Design review of an antibody Fv against a DRBM domain-containing protein from Agaricales

Target sequence: MSTNQHFRMQLNNRCQYLGKSHKFEDSTTGPQHQPTWTSIAYVNGIEYGQGSGPSRDVAKERAAQQALNALG

Starting Fv, with the heavy chain (HC) and light chain (LC) each numbered sequentially: VH: EVQLLESGGGVVQPGGSLRLSCAASGFNFDLHEMNWVRQAPGRGLEWVSAIDGDGDVTYYADSVKGRFTISRDNSKNTLYLQMNSLRAEDTAVYYCAKLWTTYVPITSTPGIAYWGQGTLVTVSS VL: DIVMTQSPLSLPVTPGEPASISCRSSQSVLNSRGRNKLDWYLQKPGQSPQLLIYLASNRASGVPDRFSGSGSGTDFTLKISRVEAEDVGVYYCMQYLQYPYTFGQGTRLEIK

The structures and binding effects described here were predicted by computation, and none was measured in a laboratory.

1. For the mutant with HC Tyr59→Ile and LC Leu97→Trp, predicted binding was far worse than for the starting design. HC Tyr59 had rested against target His22, and LC Leu97 against target Gly45. The mutant could not be placed reliably on the target, so lost aromatic packing and crowding by the larger tryptophan remained only possible explanations. The starting Fv stayed the working design.

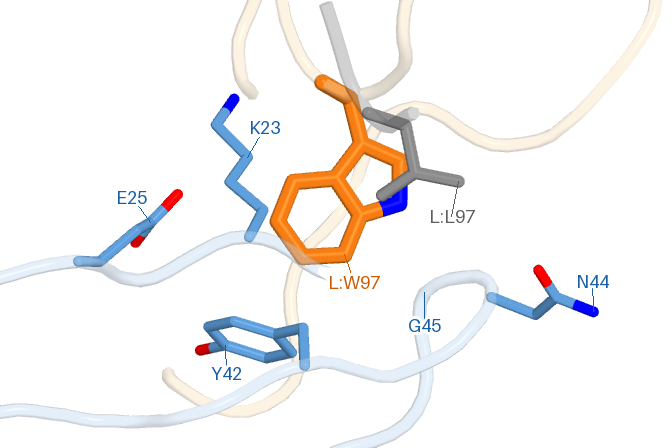
LC Leu97→Trp near target Tyr42, Asn44 and Gly45, with the old side chain gray, the new one orange and target residues blue. Throughout, dashed lines are the polar contacts of just the one model drawn; the text counts only contacts that most of the models share.

2. HC Val57→Trp with HC Tyr103→Gln was a probable improvement, as modelled. In CDR-H2, Val57 had only grazed target Asn12 and His22, whereas tryptophan lay against Arg8, Met9 and Asn12 on a target helix. HC position 103 went from no stable contact to brushing target Asp26 and Thr28. The broad indole plausibly covered surface that valine could not reach, though neither change was tested alone. Both entered the working design.

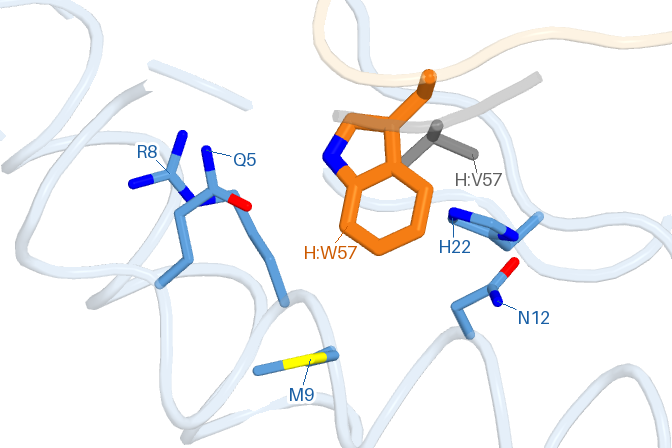
HC Val57→Trp beside target Arg8, Met9, Asn12 and His22.

3. HC Trp100→Leu and LC Arg33→Asn were tried; binding dropped, per the model. HC Trp100 had packed against target Lys23 and Glu25, while leucine held no lasting contact. LC Arg33 had lain on target Ile40 and Tyr42, formed a salt bridge with Glu47 and hydrogen-bonded to Gln50; asparagine offered only a hydrogen bond to Tyr42. Both replacements seemed too small to do the original work.

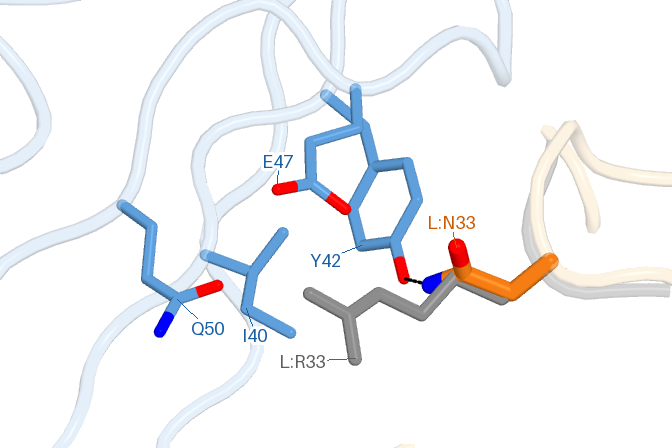
LC Arg33→Asn with target Ile40, Tyr42, Glu47 and Gln50.

4. Within the binder, HC Val104→Gln and LC Tyr99→Glu greatly decreased predicted affinity. HC position 104 stayed marginal. LC Glu99 replaced aromatic packing on target Lys23 with a salt bridge and hydrogen-bonded to target Ser21. However, LC Lys37 lost its bridge to target Glu25, and LC Tyr96 its backbone bond to target Lys23. New charge pairs, here and elsewhere, apparently did not repay the disruption.

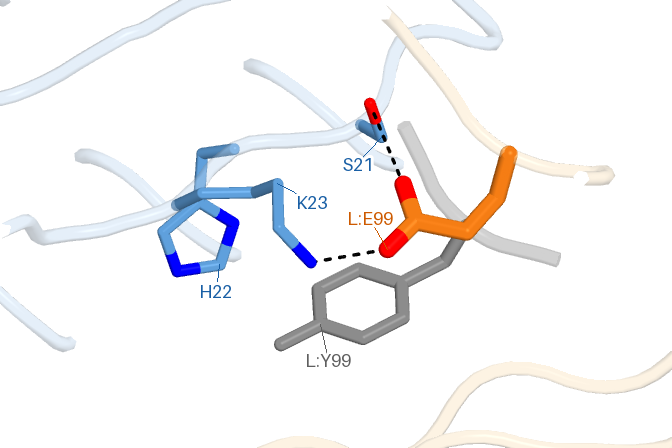
LC Tyr99→Glu beside target Ser21, His22 and Lys23.

5. For the mutant with HC Asp56→Gln and LC Tyr101→Trp, the interface was predicted to bind far worse. HC Gln56 kept a hydrogen bond to target Gln5 and added packing on Arg8. LC Tyr101 had packed against target Lys23, which the new tryptophan scarcely reached, and HC Trp100 also lost that lysine. The larger ring may have disturbed the aromatic grouping there.

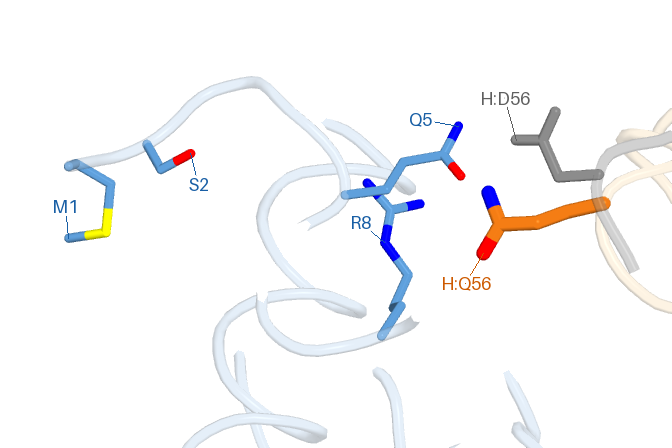
HC Asp56→Gln near target Gln5 and Arg8.

6. HC Asp30→Tyr with LC Leu97→Asn was a probable impairment of modelled binding. HC Tyr30 retained the backbone hydrogen bond to target Arg56 and added packing on Trp37, but HC Asp54 lost its salt bridge to that arginine. LC Asn97 only skimmed target Gly45, where leucine had packed. A nonpolar side chain may better suit the flat surface that a glycine exposes.

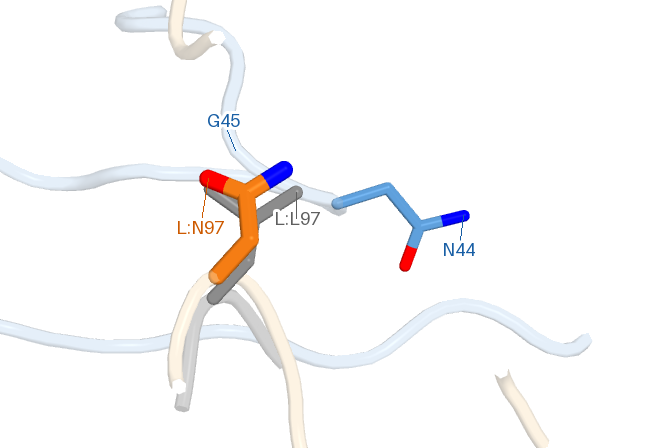
LC Leu97→Asn beside target Asn44 and Gly45.

7. HC Asp56→Ser and LC Arg33→Asn were tried; binding fell sharply, per the model. The changes removed the aspartate that bonded to target Gln5 and the arginine that paired with target Glu47. No dependable complex emerged, so the new contacts were unknown. A further setback with LC Asn33 suggested, without isolating it, a need for the arginine.

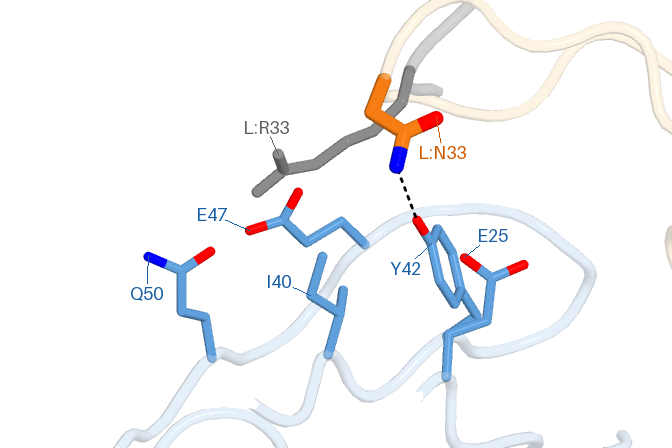
LC Arg33→Asn among target Glu25, Ile40, Tyr42, Glu47 and Gln50.

8. Within the binder, HC Asp56→Asn and HC Thr102→His decreased predicted affinity. Asparagine removed a negative charge close to target Asp57 but gave up the hydrogen bond and packing with target Gln5. HC His102 packed on target Glu25 and Asp26 and bonded to the Asp26 backbone, where threonine had made only glancing contact. These mixed shifts did not clearly explain the decline.

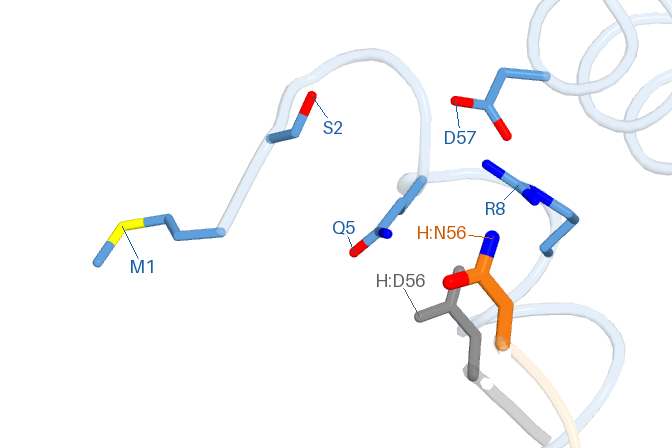
HC Asp56→Asn near target Gln5, Arg8 and Asp57.

9. For the mutant with HC Asp52→Pro and LC Tyr96→Gly, computed binding was worse. Proline erased the salt bridge from HC Asp52 to target Lys60, although HC Asp56 picked up that lysine. LC Gly96 preserved the backbone hydrogen bond to target Lys23, but HC Trp100 stopped packing there. Rigid proline and flexible glycine could each also have altered the shape of their loops.

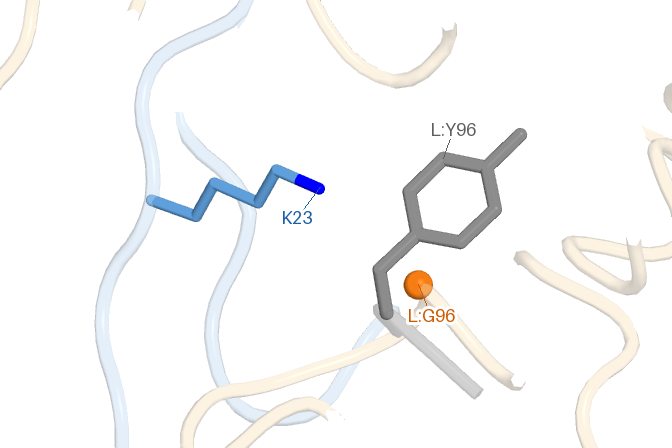
LC Tyr96→Gly beside target Lys23.

10. HC Asp30→Val with LC Asn31→Tyr was a probable impairment, and a large one in the prediction. HC Asp30 had made a backbone hydrogen bond to target Arg56, and LC Asn31 had nestled against target Tyr42 and Gly45. Tyrosine might have been too bulky there, but the mutant's placement was too uncertain to show a cause.

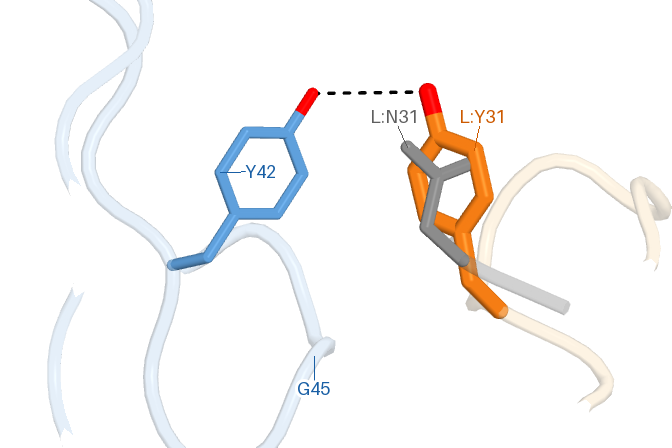
LC Asn31→Tyr near target Tyr42 and Gly45.

11. HC Val104→Gly and LC Arg33→Ser were tried; binding dropped, per the model. HC position 104 lost only a faint contact with target Thr28. LC Ser33 hydrogen-bonded to target Tyr42 but surrendered arginine's packing and its links to target Glu47 and Gln50. That loss looked the likelier cause, though glycine may also have loosened CDR-H3.

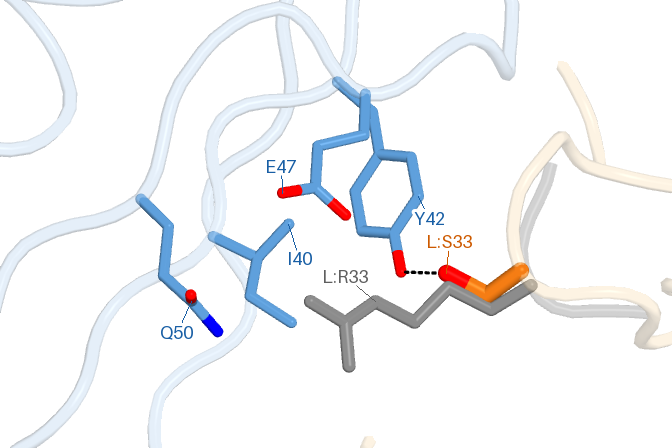
LC Arg33→Ser with target Ile40, Tyr42, Glu47 and Gln50.

12. Within the binder, HC Trp57→Thr and LC Lys37→Tyr lowered expected affinity. Threonine still packed on target Asn12 but no longer on Arg8 or Met9. LC Tyr37 leaned on target Lys23 and exchanged lysine's salt bridge with target Glu25 for a hydrogen bond. Reduced coverage of the helix and the missing charge pair could both have contributed.

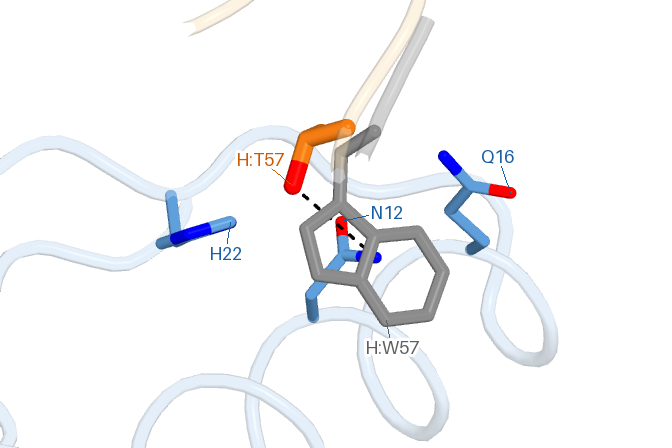
HC Trp57→Thr near target Asn12, Gln16 and His22, with the old binder overlaid on the new pose.

13. For the mutant with LC Arg33→Lys and LC Tyr99→Phe, the interface was predicted to bind worse. Phenylalanine reproduced tyrosine's contacts with target Ser21 and Lys23. Lysine kept the salt bridge to target Glu47 but lost the packing on Ile40 and Tyr42 and the bond to Gln50. Positive charge alone therefore seemed insufficient: arginine's flat guanidinium group can also pack and donate hydrogen bonds in several directions.

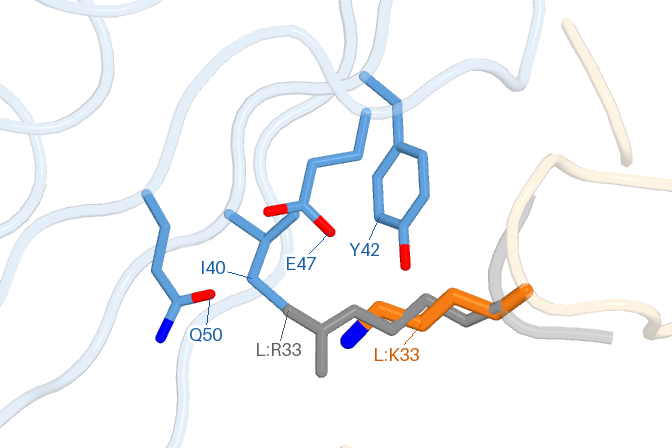
LC Arg33→Lys with target Ile40, Tyr42, Glu47 and Gln50.

14. HC Ile106→Val with LC Gln98→Phe was a probable severe impairment, as computed. Neither residue at HC position 106 engaged the target steadily. LC Phe98 turned a light touch on target Asn44 into packing, but backbone hydrogen bonds from LC Ser32 to target Gly45 and from LC Tyr99 to target Ser21 disappeared. Accommodating the ring may have shifted the LC loops.

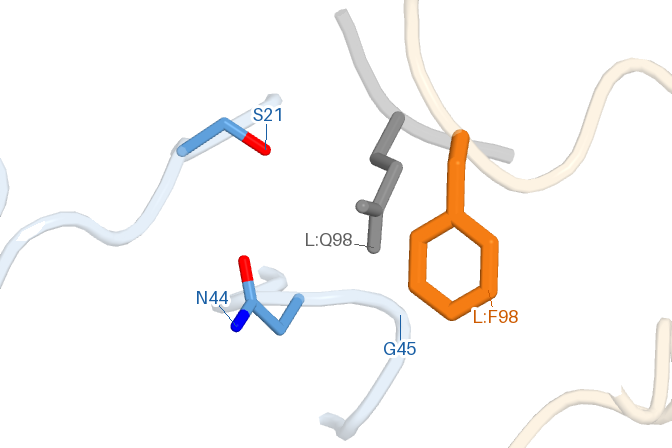
LC Gln98→Phe near target Ser21, Asn44 and Gly45.

15. HC Asp56→Glu and LC Tyr96→Phe were tried; binding rose, per the model. Aspartate had bonded to target Gln5 while sitting near the like-charged target Asp57. Glutamate, one methylene longer, packed on target Arg8 and formed salt bridges with both Arg8 and Lys60. LC Phe96 kept the backbone bond to target Lys23. HC Trp57 also gained packing on target His22 and Phe24, as it had in several losing mutants. Glutamate's reach was the more persuasive explanation, although the changes were not separated. Both joined the working design.

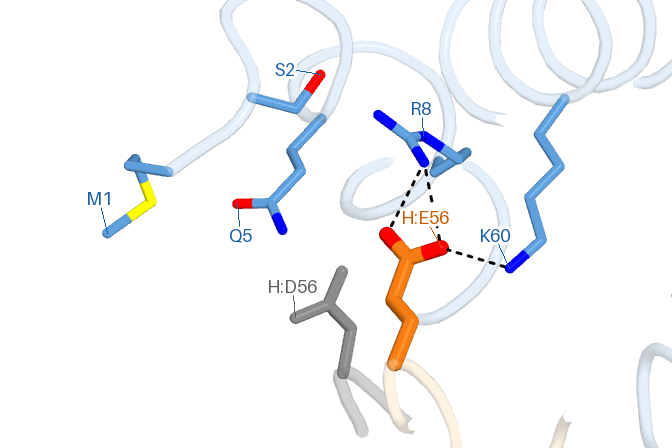
HC Asp56→Glu near target Gln5, Arg8 and Lys60.

16. Within the binder, HC Trp57→Thr and HC Trp100→Arg greatly decreased predicted affinity relative to the new working design. HC Trp57 had spanned target Arg8, Asn12, His22 and Phe24; threonine merely brushed His22. HC Arg100 lost the packing on target Lys23 and Glu25, and HC Glu56 lost its bridge to target Lys60. Removing both indoles probably stripped away packing that also supported nearby charge pairs.

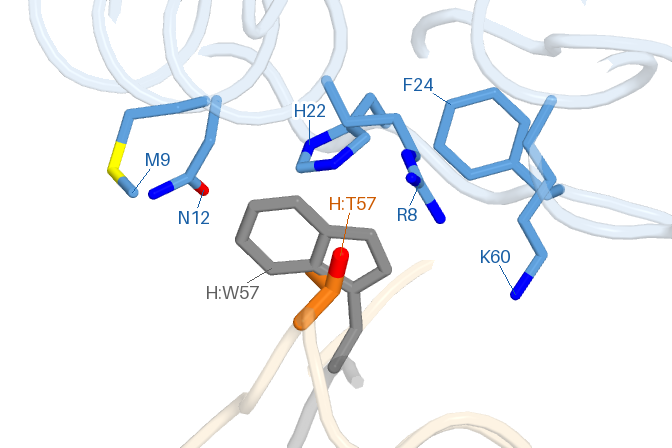
HC Trp57→Thr among target Arg8, Asn12, His22, Phe24 and Lys60.

17. For the mutant with HC Asp54→Ser and HC Glu56→Pro, modelled binding was far worse. The two carboxylates had together formed salt bridges with target Arg8, Arg56 and Lys60. Serine replaced an unfavorable charge approach to target Asp57 with a hydrogen bond, while proline hardly reached target Gln5. Relieving that repulsion appeared to be worth much less than the lost bridges.

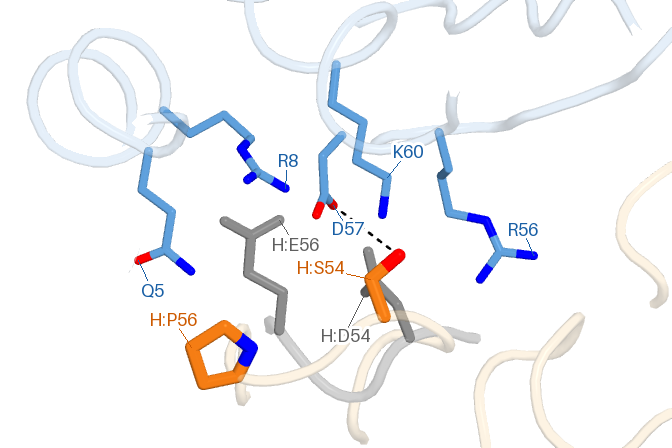
HC Asp54→Ser and HC Glu56→Pro with target Gln5, Arg8, Arg56, Asp57 and Lys60.

18. HC Glu56→Asp with HC Trp57→Thr was a probable major impairment of predicted binding. The shorter acid only grazed target Arg8 and Lys60, and threonine reduced tryptophan's broad packing to faint contacts with target Asn12 and His22. HC Tyr59 also lost packing and a hydrogen bond at target His22. Since the charge was unchanged, side-chain reach and size seemed to matter in this part of CDR-H2.

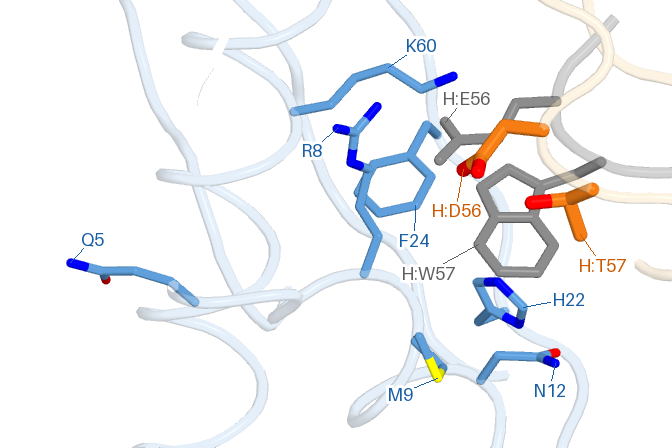
HC Glu56→Asp and HC Trp57→Thr near target Arg8, Asn12, His22, Phe24 and Lys60.

The best design overall was mutant 15, carrying HC Asp56→Glu, HC Val57→Trp, HC Tyr103→Gln and LC Tyr96→Phe. It was predicted to bind far better than the starting Fv, with moderate confidence in the modelled interface.

Final sequence: VH: EVQLLESGGGVVQPGGSLRLSCAASGFNFDLHEMNWVRQAPGRGLEWVSAIDGDGEWTYYADSVKGRFTISRDNSKNTLYLQMNSLRAEDTAVYYCAKLWTTQVPITSTPGIAYWGQGTLVTVSS VL: DIVMTQSPLSLPVTPGEPASISCRSSQSVLNSRGRNKLDWYLQKPGQSPQLLIYLASNRASGVPDRFSGSGSGTDFTLKISRVEAEDVGVYYCMQFLQYPYTFGQGTRLEIK

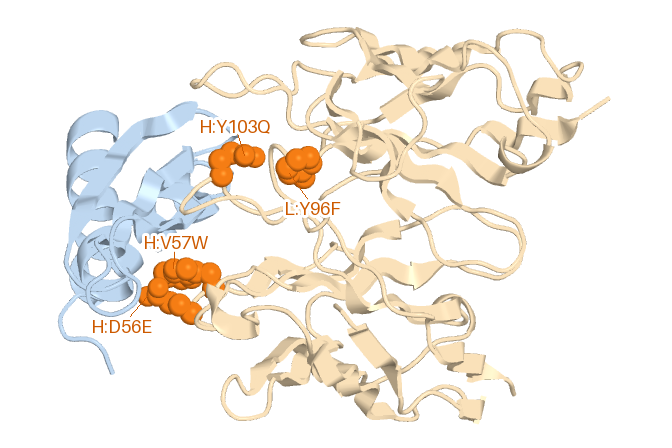
The whole final complex, with the target pale blue, the binder pale orange and side chains that differ from the start as orange spheres.

The predictions favored an acidic CDR-H2 facing the target's basic helical surface: HC Asp52, Asp54 and the longer Glu56 against target Arg8, Arg56 and Lys60. Beside these, they favored large aromatics, with HC Trp57 spanning helix and strand, HC Tyr59 on target His22, and HC Trp100 and LC Tyr99 against target Lys23. Along the target strands, the preferred design used LC Arg33 for target Glu47 and Gln50, positively charged LC Lys37 for target Glu25, compact LC Asn31 and Ser32 near target Tyr42 and Gly45, and nonpolar LC Leu97 over that glycine.

The predictions argued against shrinking either HC tryptophan at the interface, removing the CDR-H2 acids, replacing LC Arg33 even with lysine, or adding bulk at LC positions 31, 97, 98 and 101. Every mutant carried two changes, so these single-position preferences remained inferences. Overall, the models favored extending the reach of CDR-H2 while preserving the aromatic packing and salt bridges along the strands.